Recognition of a Methylophaga cupin by a helical minibinder

An aspartate stood out at this site on a cupin from Methylophaga: it was the only charged side chain on the site's strands, lying near two phenylalanines and beside loops rich in glycine and proline. The binder was a minibinder of 77 residues. Every structure and every effect on binding described here was predicted by computation, not measured.

Target sequence, possibly one domain of the protein: MKHFSLWCLVSLIVFTGKLAADDQAYSGQNLLQSGVDVLGQPLVYPEGTPRITSDIITLAPGEAGKPHIHQIPMFAYVLSGSISVDYGEHGVRTFNAGEALLEAQNVVHFGFNPGSEPVSLLVVYIGSEDLPNASLP

Starting binder: MLSFEEEIIAAEKKGDDAPFRQAVYREAFKELGEIDPEIFSELRRKYAKLARETGDYRKHAREFIKRLKEKQEEKKQ

The binder's second helix lay along the target's P61–P67 loop and over F110 and F112. A connecting loop met target P114, and the third helix reached V92 and the aspartate, D86. Below, residues numbered under 50 are the binder's and those above 60 the target's. Each mutant was made from, and compared with, the best design so far, called the parent sequence.

1. A18F and F29H, both in the second helix, were together predicted to be helpful. A18 had touched only target P67, whereas the phenylalanine ring also reached G88, V108, H109 and F110. H29 kept the packing on P61, G62 and P114 and added hydrogen bonds to the backbone of G62 and G115. Nearby, binder E34 engaged G115 and S116. Either mutation could have supplied the gain, and both entered the parent sequence.

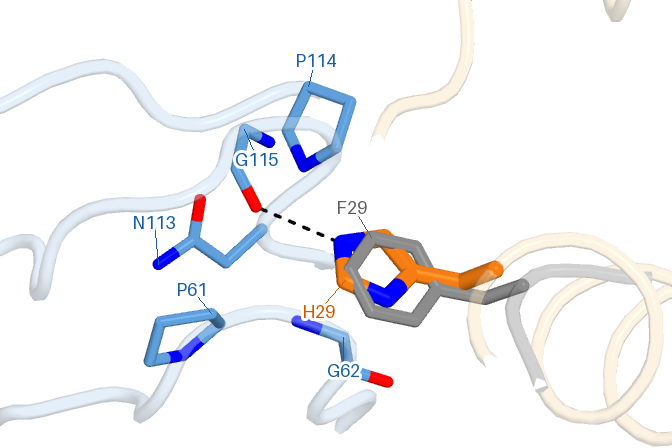
F29H beside target P61, G62, P114 and G115, with the old side chain gray, the new one orange and target residues blue. Dashes in these pictures mark polar contacts in a single prediction; some don't hold up in repeat predictions, and the text doesn't count them.

2. With F18L and the loop mutation I35A, the binder was less likely to bind, by the model. Leucine retained only P67 and F110 of the ring's partners. A35 lost the backbone hydrogen bond to target P114, and E34 left G115 and S116, suggesting a loosened binder loop. Neither mutation was kept.

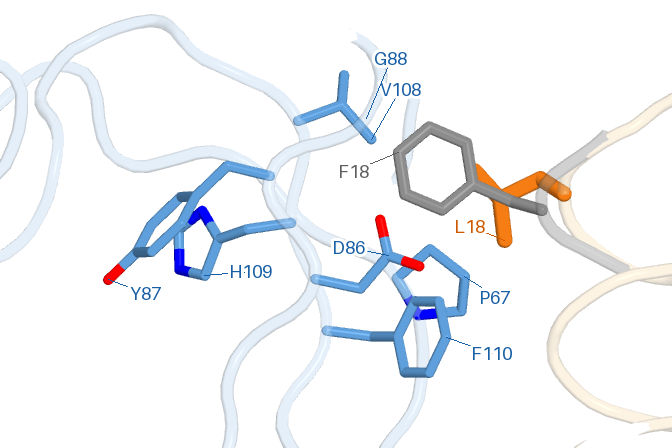
F18L near target P67, V108, H109 and F110.

3. The combination of F18M, H29Q and R44D was predicted to be very harmful, and the mutant could not be placed reliably on the target. In the parent sequence, R44 of the third helix had formed a salt bridge with target D86 and hydrogen bonds to the backbone of G88 and G91. An aspartate there would set like charges together, a plausible cause, although the other mutations could have contributed.

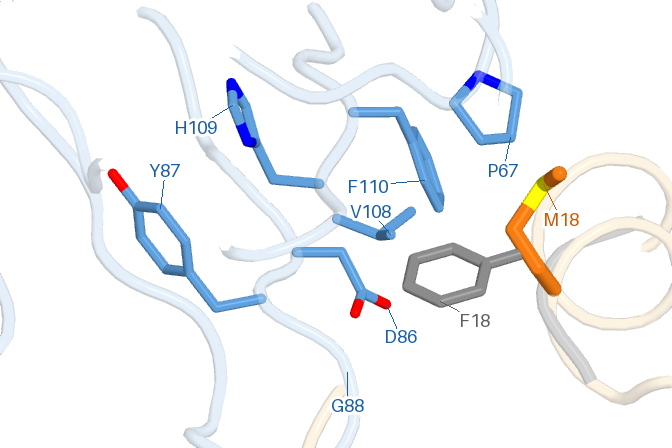
F18M laid onto the earlier design's pose, near target P67, V108, H109 and F110.

4. Q22N, R26H and F40N together left the binder far less likely to bind, by the model, with no dependable bound structure. Q22 and R26 had hydrogen-bonded to the target backbone at G65 and A64, and F40 had packed on F112. Shorter side chains may have fallen short of the target loop, and asparagine would be a poor cover for an aromatic ring. The parent sequence stood.

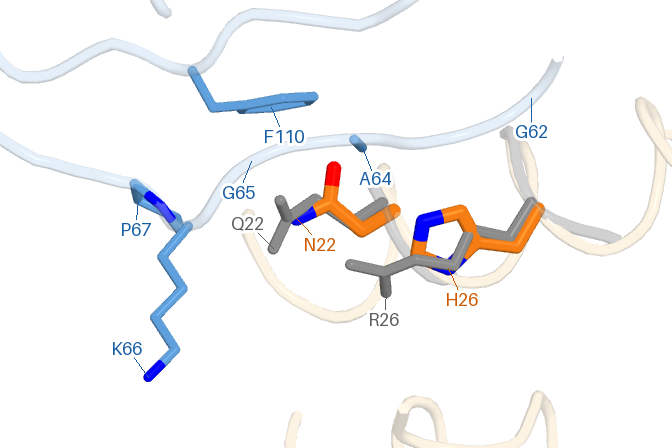
Q22N and R26H laid onto the earlier design's pose, beside target A64, G65, P67 and F110.

5. H29Y alone was predicted to be very helpful and was carried forward. Like histidine, tyrosine packed on target P61, G62 and P114 and hydrogen-bonded to the G115 backbone. The bond to G62 passed to binder Y25, and E34 gained one to the S116 backbone. These modest changes did not fully explain so large a gain, but a larger ring with a polar tip probably suited the flat proline and glycine surfaces and their exposed backbone.

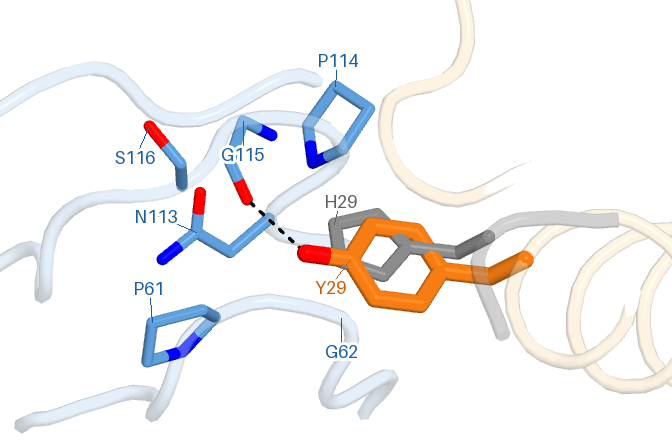
H29Y among target P61, G62, P114 and G115.

6. F18M by itself was predicted to be harmless, though no improvement, so phenylalanine stayed. Methionine gave up contact with target D86 and G88 but still lay on P67, V108, H109 and F110. This largely nonpolar patch apparently did not require a ring, and the collapse of mutant 3 now seemed attributable to H29Q, R44D or the combination.

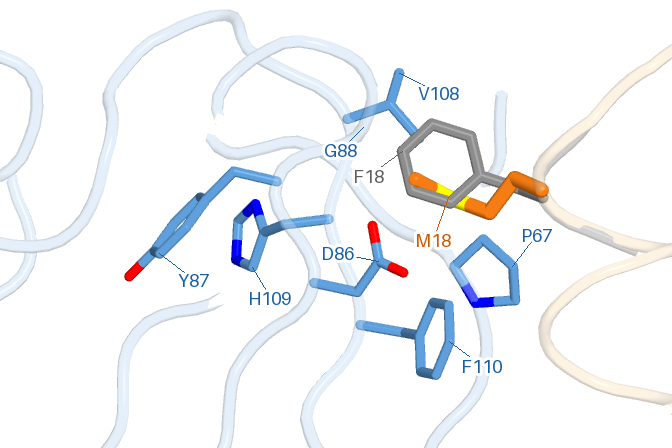
F18M against target P67, V108, H109 and F110.

7. A mutant carrying F18I and P37Y was much less likely to bind, by the model, and had no trustworthy placement. Binder P37, in the third helix, had packed on target P114, where a bulky tyrosine may not have fitted. Isoleucine, branched close to the backbone, might also have sat awkwardly in place of F18. The effects could not be separated, and both were dropped.

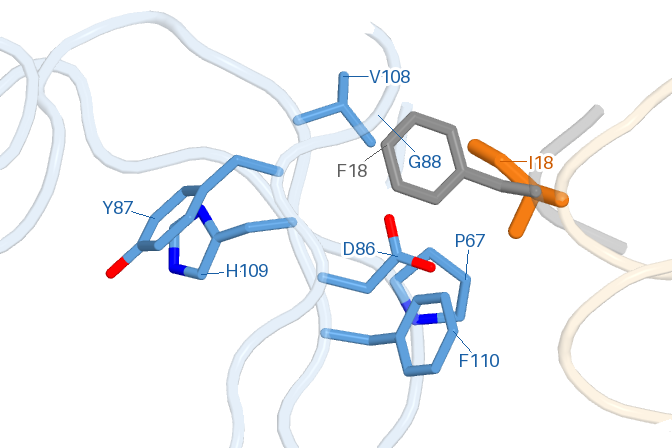
F18I near target P67, V108, H109 and F110.

8. Pairing I35V with R44W was predicted to be strongly harmful. V35 preserved the backbone hydrogen bond to target P114, although E34 loosened its hold on S116. W44 made no lasting contact, forfeiting the D86 salt bridge, the hydrogen bonds to G88 and G91, and the packing on V92. The loss of a flexible, positive side chain was the likelier cause, and the pair was discarded.

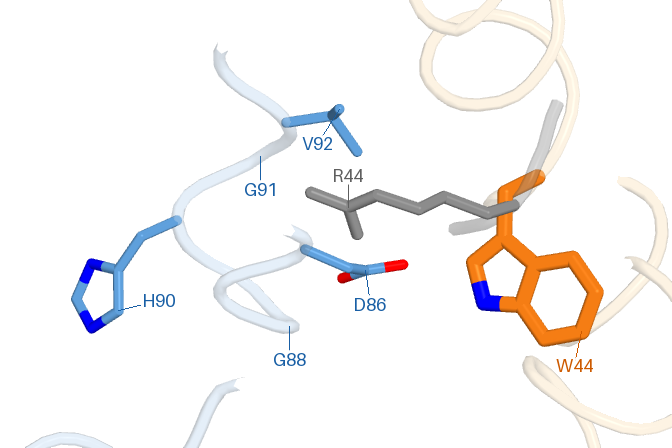
R44W near target D86, G88, G91 and V92.

9. R21K with Y25N, both in the second helix, was also predicted to be very harmful, leaving the binding mode unresolved. R21 had paired with target D86. Y25 had spanned G62, A64, F112 and P114 while hydrogen-bonding to the backbone of G62 and N113. Lysine conserved the charge, but asparagine could hardly replace the ring, so the latter was the stronger suspect. Neither was retained.

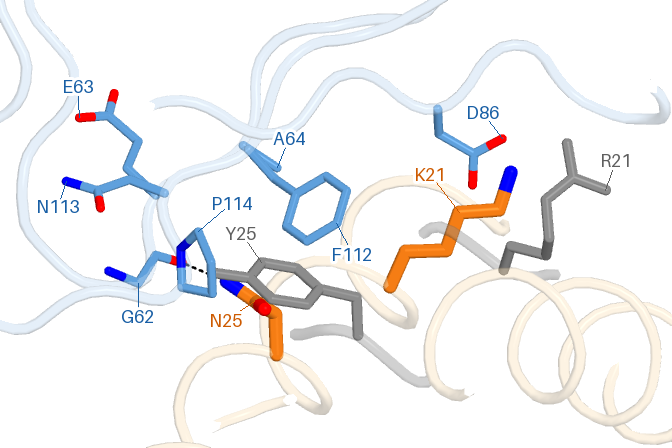
Y25N and R21K near target G62, D86, F112 and P114.

10. F18M combined with P19L made the binder more likely to bind, by the model, and gave a new parent sequence. M18 covered the same patch as in mutant 6. P19 had made no stable contact and L19 only grazed target P67, while R44 lost its salt bridge, so the contacts offered little explanation. Since F18M alone had been neutral, P19L probably mattered, alone or with methionine, perhaps because removing a proline steadied the second helix.

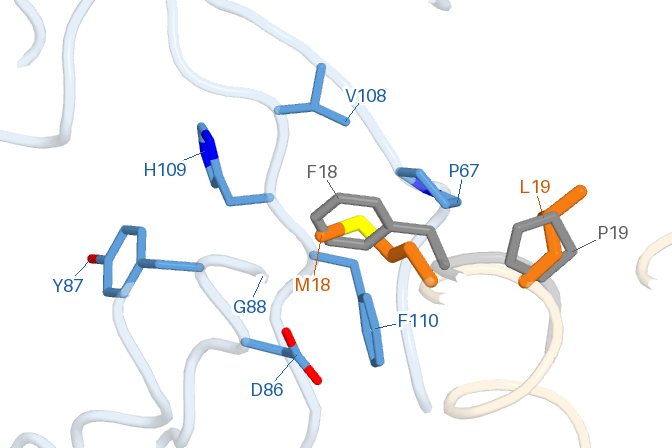
F18M and P19L near target P67, V108, H109 and F110.

11. Y25L, Y29K and R44K were jointly predicted to be severely harmful and were rejected. L25 touched only target F110 and F112, abandoning G62, A64, N113 and P114. K29 kept the hydrogen bond to G115 but lost P114. K44 did form a salt bridge with D86, which pointed to the removal of the two rings around P114 as the more probable cause.

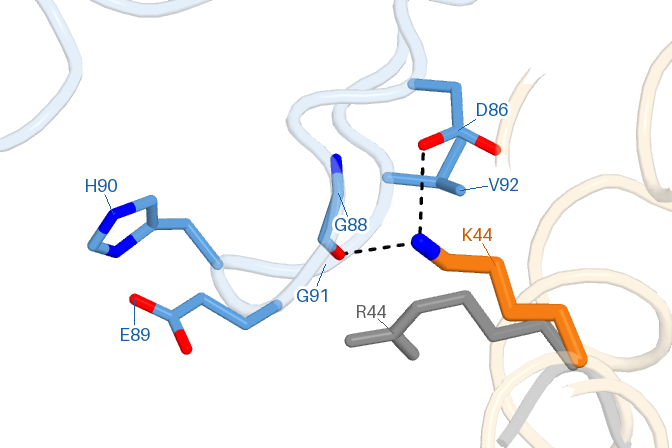
R44K beside target D86, G88, G91 and V92.

12. By the model, R21F, Y25F and E34Y together made binding less likely, and the parent sequence was unchanged. F21 traded the D86 salt bridge for packing on target F110. F25 preserved the ring's packing without tyrosine's hydrogen bonds. Y34 merely brushed P114 and G115, whereas glutamate had hydrogen-bonded to both the side chain and backbone of S116. Polar contacts were lost at every mutated position, so none could be singled out.

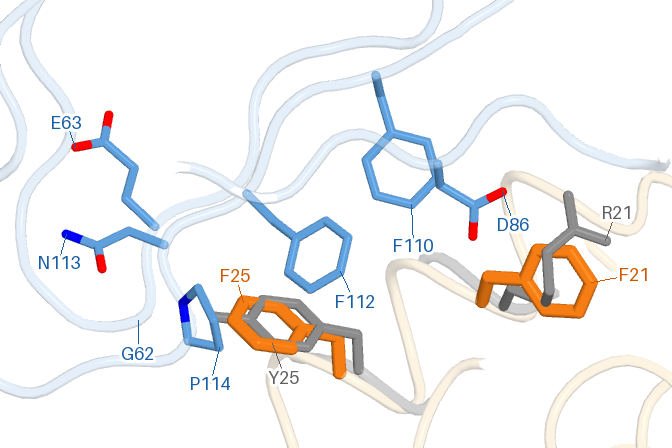
Y25F and R21F near target G62, D86, F110, F112 and P114.

13. The set R26M, Y29A and R44Y was predicted to be highly harmful, and no credible complex emerged. Methionine could not supply R26's hydrogen bond to target A64, alanine removed the ring lying on P61, G62 and P114, and tyrosine removed the positive charge near D86. Any of these might have sufficed, and none was kept.

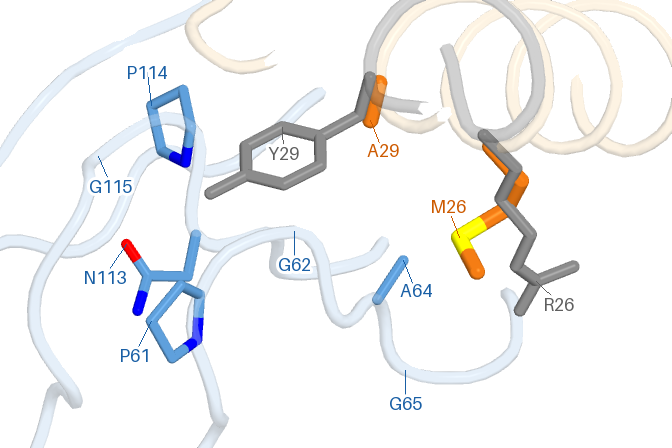
Y29A and R26M near target P61, G62, A64 and P114.

14. E34H with S41K was less likely to bind, by the model, and was set aside. H34 scarcely reached target P114 and lost G115 and S116. In the third helix, K41 still packed on V92 but lacked serine's hydrogen bond to its backbone. R44 recovered its salt bridge without rescuing the mutant. As in mutants 2 and 12, a poorer prediction accompanied the loss of contact with S116.

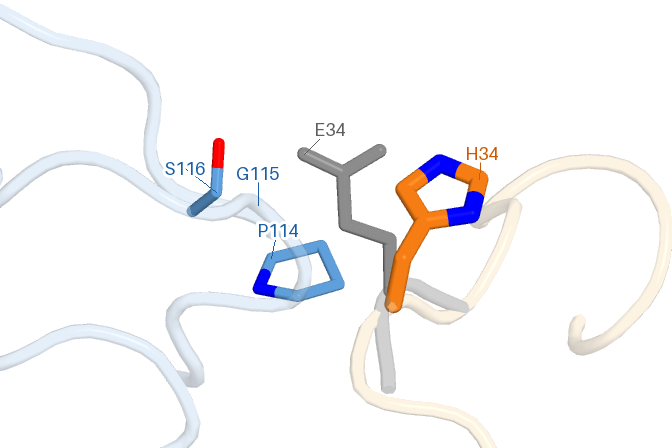
E34H near target P114, G115 and S116.

15. Y25F, R26K and R45I were predicted to be helpful as a group, and all joined the parent sequence. F25 packed on target G62, A64, F112, N113 and P114. K26 rested on A64 without arginine's hydrogen bond, and I45, like R45, lay at the fringe of the interface. M18 extended to D86 and G88, and L19 settled on P67. Closer packing may have outweighed the lost hydrogen bonds, but no single mutation could be credited.

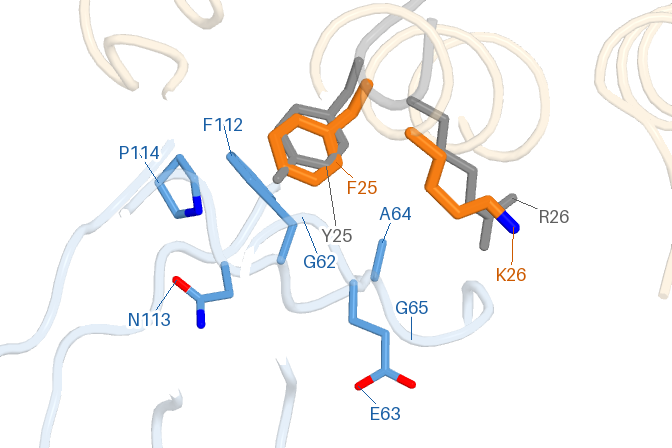
Y25F and R26K against target G62, A64, F112 and P114.

16. M18A was predicted to be harmless, with no clear change either way, and methionine was retained. Alanine touched only target P67, giving up D86, G88, V108, H109 and F110. The broad contact made from position 18 thus seemed to contribute little in this parent sequence.

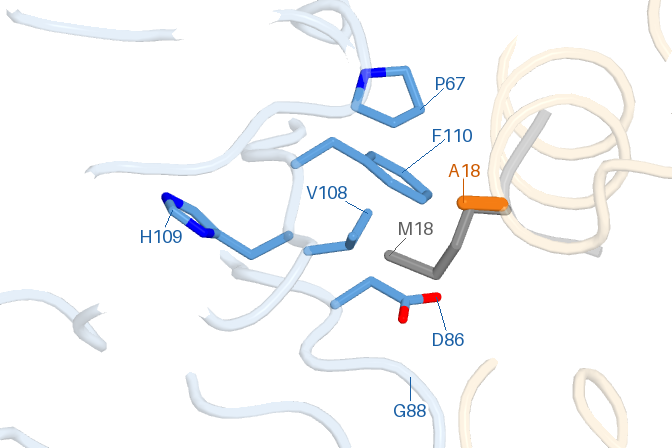
M18A near target P67, V108, H109 and F110.

17. R21H, F25Y and S41V made a mutant far less likely to bind, by the model, and were not adopted. H21 kept a hydrogen bond to target D86 but lost the salt bridge and the packing on F110. Y25 regained its hydrogen bonds to G62 and N113, and V41 packed on V92 as serine had. Because tyrosine had served in earlier parent sequences, suspicion fell on the weakened charge pairing at 21 or on valine, a poorer helix former than most nonpolar residues, at 41.

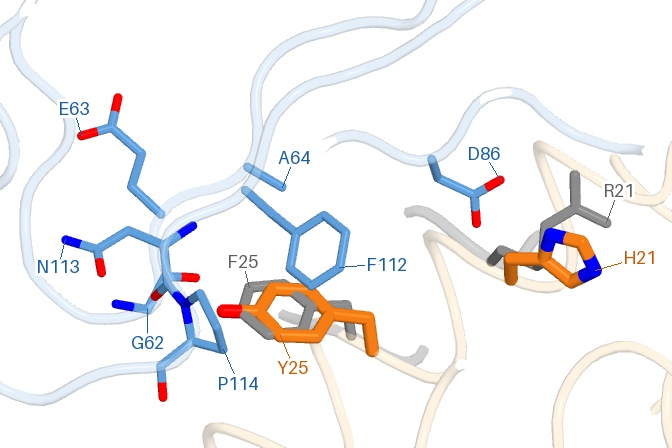
F25Y and R21H near target G62, D86, F112 and N113.

18. L19V left the binder about as likely to bind, by the model, and leucine stayed. Valine made only glancing contact with target P67, where leucine had packed, suggesting that this contact mattered little.

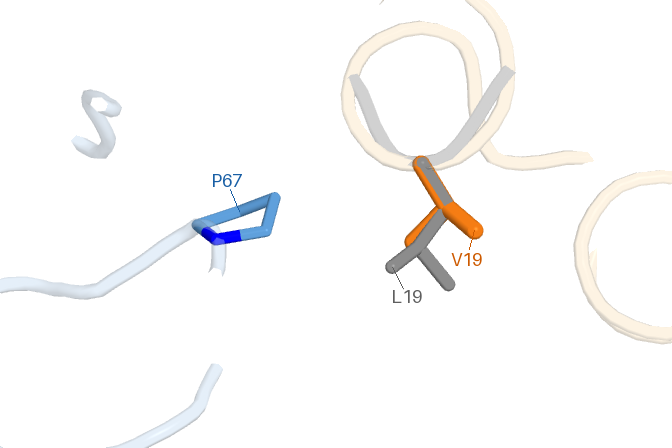
L19V beside target P67.

The best design was mutant 15, which differed from the start by A18M, P19L, Y25F, R26K, F29Y and R45I. By the model it was far more likely to bind than the starting binder, and its interface was predicted with confidence.

Final binder: MLSFEEEIIAAEKKGDDMLFRQAVFKEAYKELGEIDPEIFSELRIKYAKLARETGDYRKHAREFIKRLKEKQEEKKQ

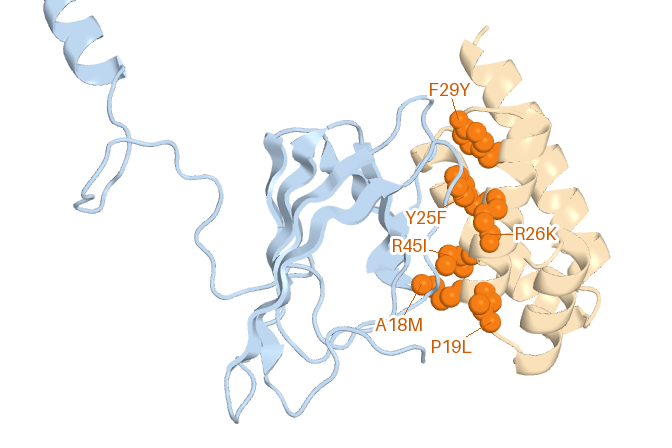
The whole final complex, with the target pale blue, the binder pale orange and side chains that differ from the start as orange spheres.

The predictions favored aromatic rings at binder positions 25 and 29, against the target surface formed by G62, P114 and their neighbors. Tyrosine at 29 was the clearest individual gain, while either phenylalanine or tyrosine served at 25. They also favored arginines at 21 and 44 near target D86, and glutamate at 34 for hydrogen bonding to S116. Q22, I35, P37, F40 and S41 completed the interface, although these preferences, like most, rested on mutants with several changes. Position 26 accommodated arginine or lysine, 18 phenylalanine, methionine or alanine, and 19 leucine or valine, with leucine apparently preferable to proline. The changes to avoid, by the model, were loss of the rings at 25 and 29, acidic or aromatic residues at 44, replacement of R21, and mutations that drew the binder loop away from S116.